Student: The target is a DUF5640 domain-containing protein from Lentilactobacillus: MKKHILLGALALSTFGVMFASPTSANAATWHKGVPSILKSGVWKVAGVKEYWAFNNKGVYDIDGKYVYETNKPLYTKSGNKYTIKSNYSKTKNLKYVYCTLTKINKNKFKFVMPHTSKDKVVYYTTLTRTYKIK

The starting nanobody is: QVKLEESGGGLVQAGGSLRLSCAASGSTDDFKFMGWFRQAPGKEREFVADISRSGDRTYYADSVKGRFTIYRDNYKNTVYLQMNSLKPEDTAVYYCNAIRNFGAEEYWGQGTQVTVSS

Predicted starting complex, target first:
């Protein structure tokens, strides 16, 4: 993430917006699935009634009655930061959205929401582990 | 098929107000965010504001905070941008934008011109 991301990062308590720049494709080895630390429970978006779930079959955005799903996730790790790419294509040609999770503690991550290089705006928030969707 | 139609642009004196409207048609009740971008001559398209489906999240570019207000009417499937205290630097084509899925399904209107004269 480059310096123009900071335009949207005025407050990290609830939500932020940053302007997209091309996320460099990670040339490192991609692991199948998602990081194991993310698989237990669901992840509440700070300040709103939205949840994310991560498992080896996909990355899921649970937003009221709407569930947005991707599949065939791959991930890589650099320090305390995970990058996950996950397929949103409904055809045989895979197309990926990318998100990042930066560990604050085992139950809390900074989360840059899934996006592609063509997205003009990239959203970020804090995710907190929970075991109940309310 | 999704269609976004902007209206409400025009010519206004500095310090004046305009309200932009973006009416969405098609299967549109599941958009995660709707909002506004703008593009001045010779500049890149820039973010202005957006609002979540429920209306519980709003975001504004720093240049418009306190002057512009985004809100929606889910019955009419329409998003509004109230623009107050307009300045000449607000002159741009304003584009409605809607996102169903991050990066996967993004829609744009054709734009509406806003011109602020001194």
């Amino acid at each position: 993430m480059k310096k123009h991301i900071l335009l949207g990062a005025l407050a990290l308590s609830t939500f932020g917006v940053m302007f997209a720049s091309p996320t460099s494709a990670n040339a490192a080895t991609w692991h199948k699935g998602v990081p194991s630390i993310l698989k237990s429970g669901v992840w509440k978006v700070a300040g709103v009634k939205e949840y994310w779930a991560f498992n080896n079959k996909g990355v899921y955005d649970i937003d009221g009655k709407y569930v947005y799903e991707t599949n065939k996730p791959l991930y890589t790790k650099s320090g305390n930061k995970y990058t996950i790419k996950s397929n949103y294509s409904k055809t045989k040609n895979l197309k990926y959205v990318y998100c990042t999770l930066t560990k604050i503690n085992k139950n809390k991550f900074k989360f840059v929401m899934p996006h592609t290089s063509k997205d003009k705006v990239v959203y970020y928030t804090t995710l907190t582990r929970t075991y109940k969707i309310k | 098929q999704v269609k976004l139609e902007e209206s409400g642009g025009g010519l206004v004196q500095a310090g004046g107000s305009l309200r932009l409207s973006c009416a969405a048609s098609g299967s549109t009740d599941d958009f995660k965010f709707m909002g506004w971008f703008r593009q001045a001559p010779g500049k890149e398209r820039e973010f202005v504001a957006d609002i979540s489906r429920s209306g519980d999240r709003t975001y504004y570019a720093d240049s418009v905070k306190g002057r512009f207000t985004i809100y929606r009417d889910n019955y009419k499937n329409t998003v509004y941008l109230q623009m107050n205290s307009l300045k000449p630097e607000d002159t741009a084509v304003y584009y409605c934008n809607a996102i169903r899925n991050f990066g996967a399904e993004e829609y744009w209107g054709q734009g509406t011109q806003v011109t602020v004269s001194s």

Where do they meet?

Tutor: The binder covers the target's acidic E50, D61 and D63 and its aromatic W52, Y66, Y68, Y88 and Y123. Numbering runs sequentially along each chain, not by an antibody scheme. Every structure and binding outcome here is predicted, not measured.

Student: With that design as the baseline, what does the mutation G103E do?

Tutor: G103, in CDR3, only grazes target T116 and D119. Glutamate ranks lower. The binder shifts, and the side chain merely brushes those two and target Y88, perhaps bringing unwelcome negative charge near D119.

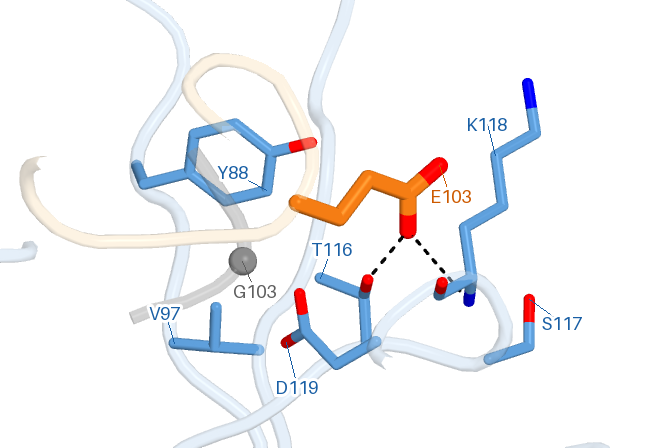
G103E near target Y88, T116 and D119, with the old side chain gray, the new one orange and target residues blue. Only one of the repeated predictions is pictured each time, with dashes for its possible hydrogen bonds; only those that persist from model to model count as bonds in the text.

Student: What about F31N in CDR1?

Tutor: F31 hardly reaches target Y68. The mutation is predicted to be harmful. Asparagine finds no steady partner, and binder D29 and D30 lose contacts with target Y66, so the ring may support the loop's shape.

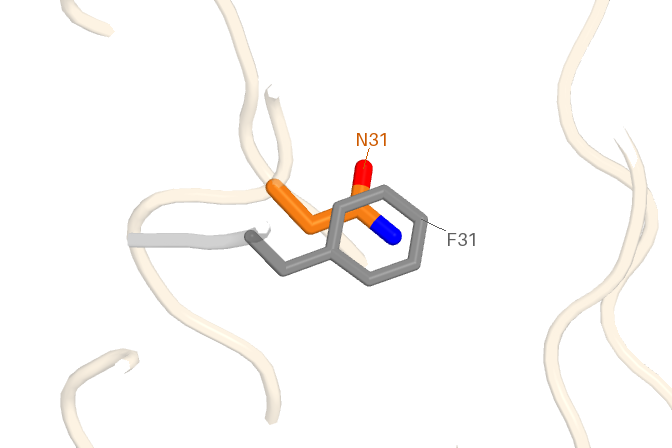
F31N, with no target residue close enough to draw.

Student: And R53N in CDR2?

Tutor: R53 forms a salt bridge with target D63, lies against Y66 and hydrogen-bonds to Y68. Asparagine ranks lower. In a shifted pose it keeps only Y66, probably lacking the reach and charge for the others.

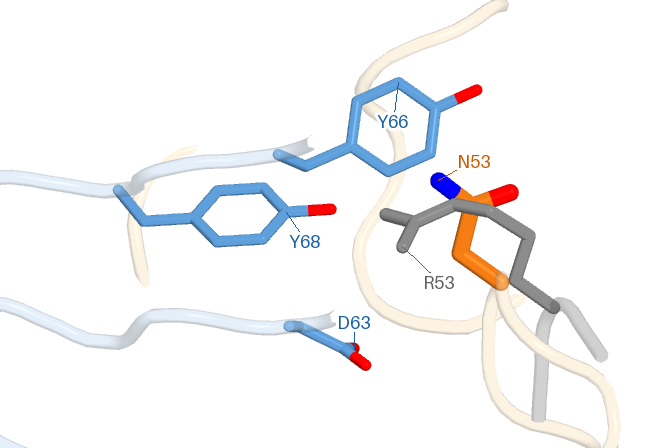
R53N with target D63, Y66 and Y68.

Student: How does K32Y fare?

Tutor: K32, in CDR1, makes salt bridges with target E50, D61 and D63. This variant ranks far lower and cannot be placed reliably. A neutral ring presumably leaves the clustered acids without a countercharge.

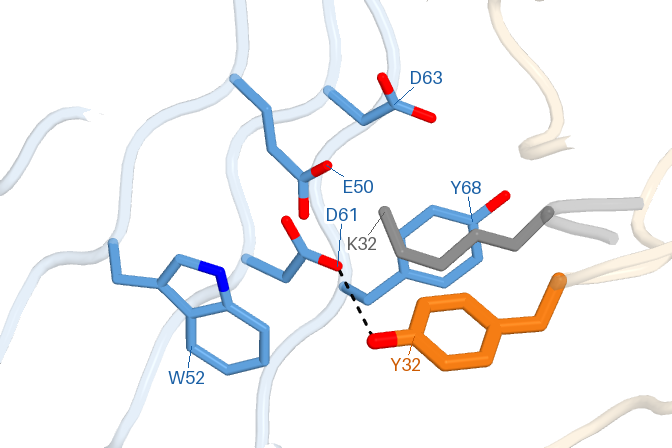
K32Y with target E50, W52, D61, D63 and Y68.

Student: What happens with R57E?

Tutor: R57, in CDR2, rests on target F15 and V48 and pairs with E50. Reversing its charge is predicted to be very harmful. No dependable pose emerges, plausibly because glutamate repels E50.

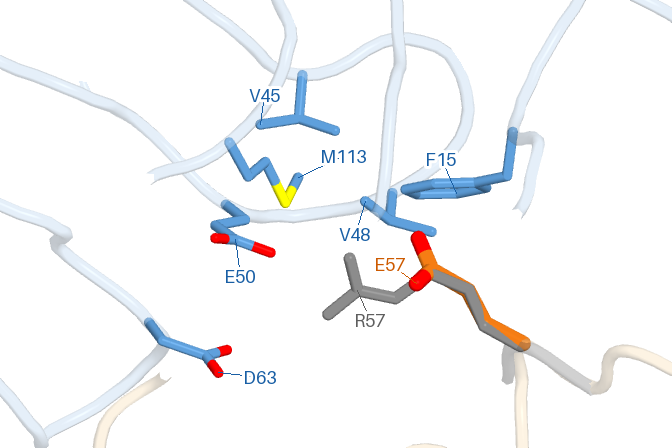
R57E laid onto the baseline pose, near target F15, V48 and E50.

Student: And D50F, in the same loop?

Tutor: Binder D50 sits against target Y123 and hydrogen-bonds to it. Phenylalanine ranks lower. It touches target F15, V17 and Y123 as the binder moves, but the added packing apparently cannot repay the lost hydrogen bonding.

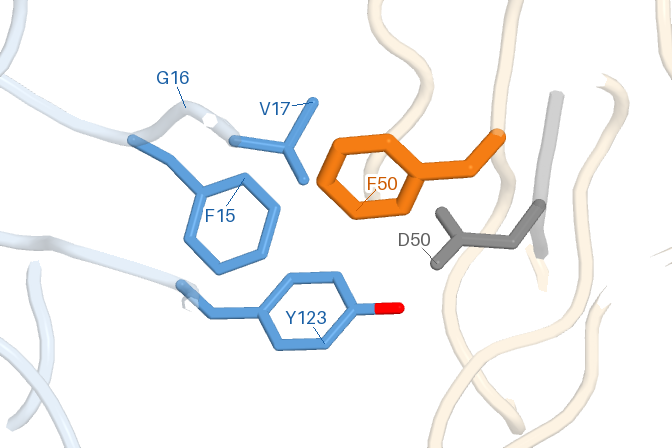
D50F with target F15, V17 and Y123.

Student: What does F102V do in CDR3?

Tutor: F102 leans on target W52 and P114. Valine is predicted to be harmless, ranking about level, and is not kept. It holds both contacts and adds target M113, suggesting that a smaller hydrophobic group suffices.

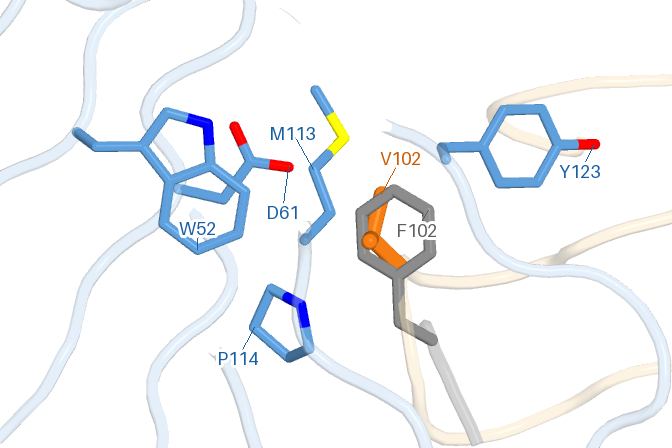
F102V with target W52, M113 and P114.

Student: What about D56N?

Tutor: D56, in CDR2, touches target V48. Asparagine ranks higher and enters the baseline. It hydrogen-bonds to target D63 and the K49 backbone. The pose changes, with binder S54 gaining a hydrogen bond to D63 while binder R53 loses its salt bridge there. Removing a negative charge probably lets the loop settle against the acidic patch.

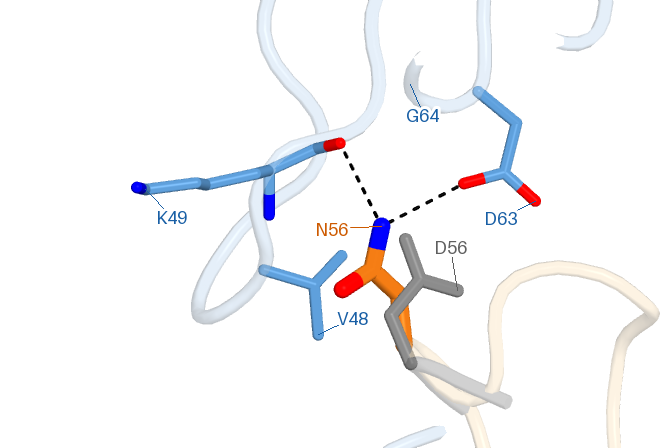
D56N near target K49 and D63, with the old binder laid onto the new pose.

Student: With N56 in place, how does G103Q do?

Tutor: G103 now just skims target D119. The mutation ranks lower. Glutamine reaches target Y88 and the binder shifts. Since glutamate also ranks lower here, glycine's small size or flexibility may matter more than charge.

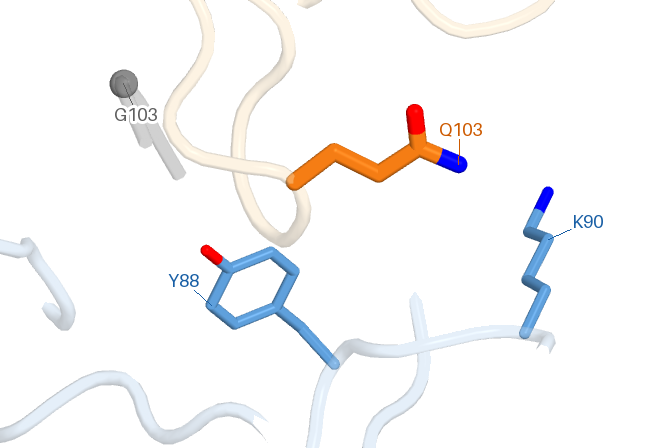
G103Q near target Y88 and K90, with the old binder laid onto the new pose.

Student: And S54D in CDR2?

Tutor: S54 hydrogen-bonds to target D63 and touches Y66. Aspartate is predicted to be very harmful. It has no stable contact, and binder N56 loses both hydrogen bonds in the altered pose. Repulsion from D63 is the likely cause.

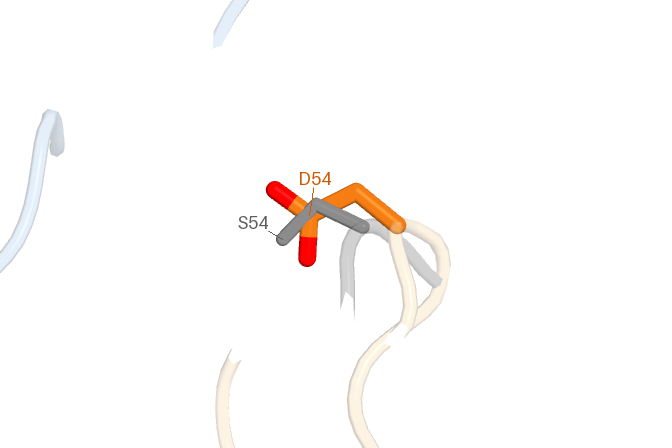
S54D, with the old binder laid onto the new pose and no target residue close enough to draw.

Student: What comes of F102Y?

Tutor: In this baseline, F102 nestles among target W52, D61, Y68, E69, T70 and P114. Tyrosine ranks about the same, so phenylalanine stays. The new ring retains W52 and P114, as valine does, which may be packing enough.

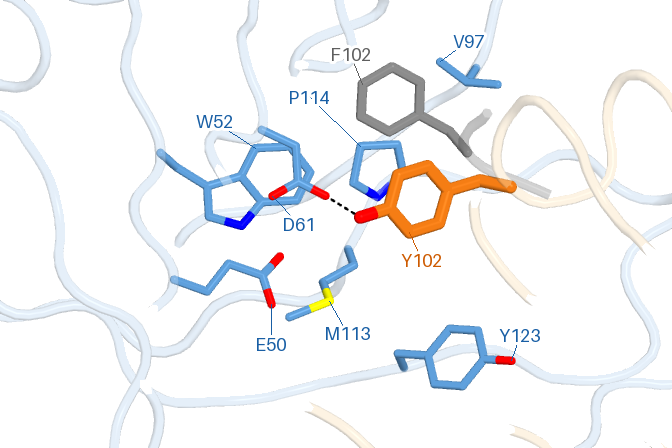
F102Y with target W52, D61 and P114.

Student: And N56R?

Tutor: N56 hydrogen-bonds to target D63 and the K49 backbone. Arginine ranks far lower. It forms a salt bridge with D63 and lies along K49, but loses the backbone bond. A compact amide may fit better, though the contacts don't explain so large a drop.

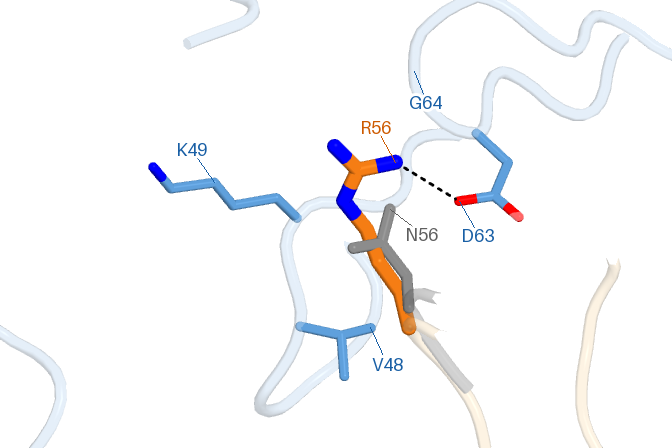
N56R with target V48, K49, D63 and G64.

Student: What does K32L do?

Tutor: K32 still bridges target E50, D61 and D63, and also touches Y68. Leucine is predicted to be very harmful. As with tyrosine, no convincing pose remains, again pointing to a need for positive charge.

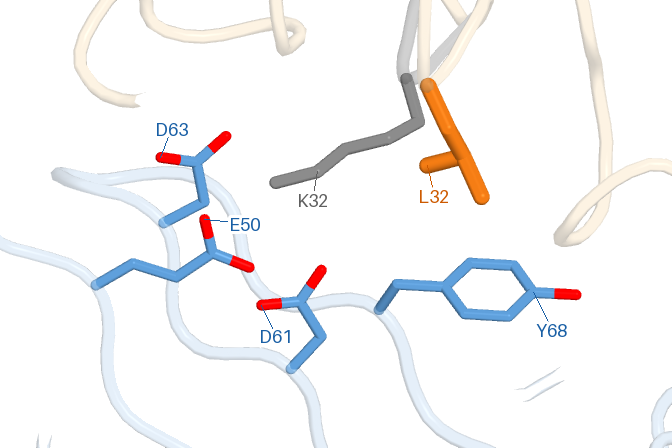
K32L with target E50, D61, D63 and Y68.

Student: How about N101A in CDR3?

Tutor: N101 makes only glancing contact with target Y68. Alanine ranks far higher and joins N56 in the baseline. It tucks against target Y68 and Y88. As the pose adjusts, binder D29 gains a salt bridge with target K90, and binder D30 a hydrogen bond to Y88. A methyl group probably fits between the rings better than a polar amide.

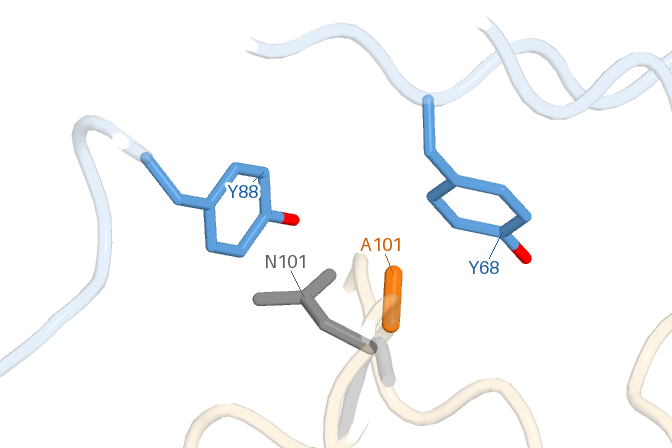
N101A with target Y68 and Y88.

Student: And A101L on that baseline?

Tutor: A101 sits against target Y68 and Y88. This round ranks far lower. Leucine meets target W52, D61 and Y68 instead, and the binder loses its new bonds from D29 and D30. The extra bulk seems to push it out of position.

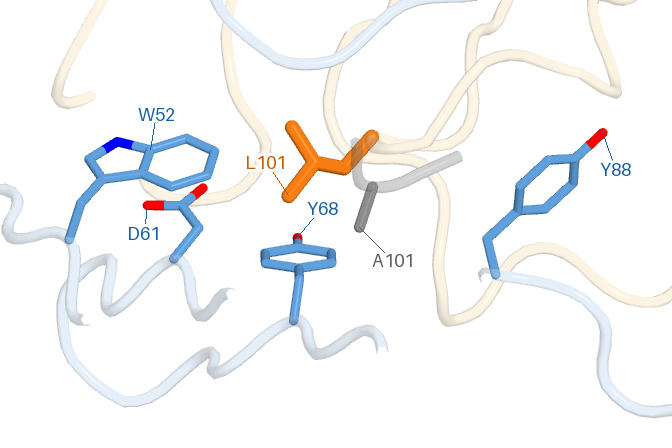
A101L with target W52, D61, Y68 and Y88.

Student: What about A104G, further along CDR3?

Tutor: A104 rests on target Y88. Glycine is predicted to be very harmful. Its backbone hydrogen-bonds to target D119, but the pose moves and binder K32 loses its bridge to target D63. The methyl group may anchor or stiffen the loop.

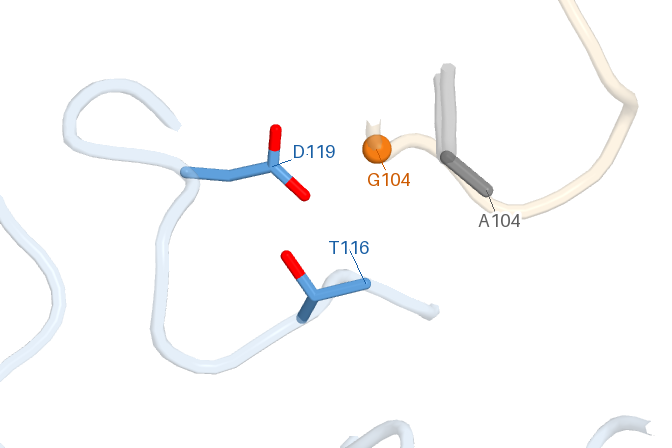
A104G near target T116 and D119, with the old binder laid onto the new pose.

Student: And D30I in CDR1?

Tutor: D30 contacts target Y68, Y88 and K90, hydrogen-bonding to Y88. Isoleucine ranks far lower. It lies on target Y66 instead, and the shifted binder loses the bridge from its D29 to K90. A nonpolar side chain cannot make the Y88 bond, which likely helps position the loop.

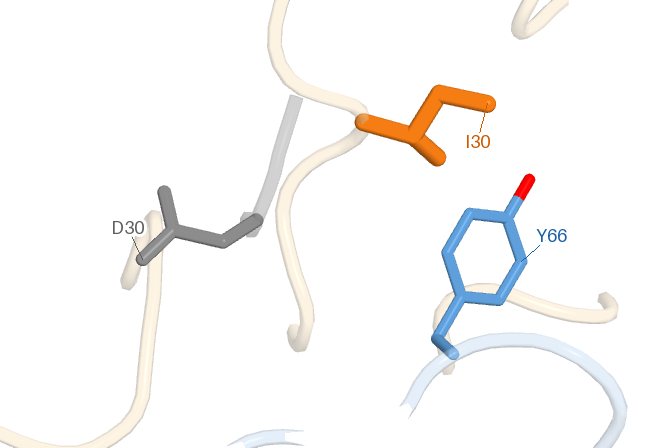
D30I near target Y66, with the old binder laid onto the new pose.

Student: Which design ranks highest overall?

Tutor: The one carrying D56N and N101A, which ranks far higher than the start and has a confidently predicted interface: QVKLEESGGGLVQAGGSLRLSCAASGSTDDFKFMGWFRQAPGKEREFVADISRSGNRTYYADSVKGRFTIYRDNYKNTVYLQMNSLKPEDTAVYYCNAIRAFGAEEYWGQGTQVTVSS

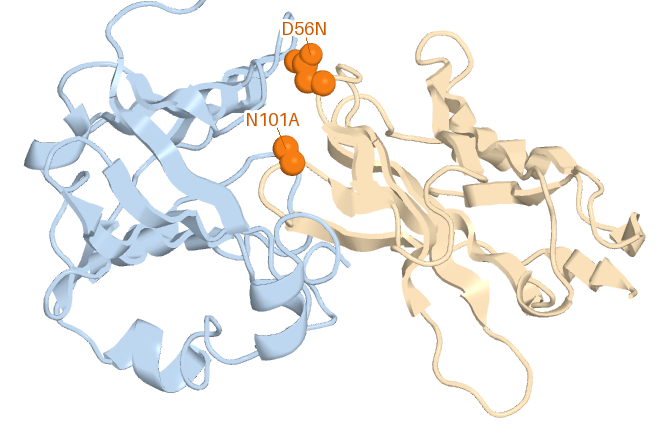
The final complex, with the target pale blue, the binder pale orange and the side chains from D56N and N101A as orange spheres.

Student: So what does this target want from a binder?

Tutor: At the target's acidic patch, the predictions favor positive charge from binder K32 and R57, alongside compact, neutral hydrogen-bonders at 54 and 56. Around target Y68, Y88 and K90, they favor alanine at binder 101 and 104 and aspartate at 30. Binder 102 packs against target W52 and tolerates valine or tyrosine on the baselines where each is tried. Binder F31, D50, R53 and G103 each outrank their tested replacements.

The predictions disfavor acids at binder 54, 56 and 57, a neutral residue at 32, bulk at 101 or 103, and glycine at 104. They also disfavor arginine at 56 despite its salt bridge, so judge a new contact together with what the rest of the interface loses.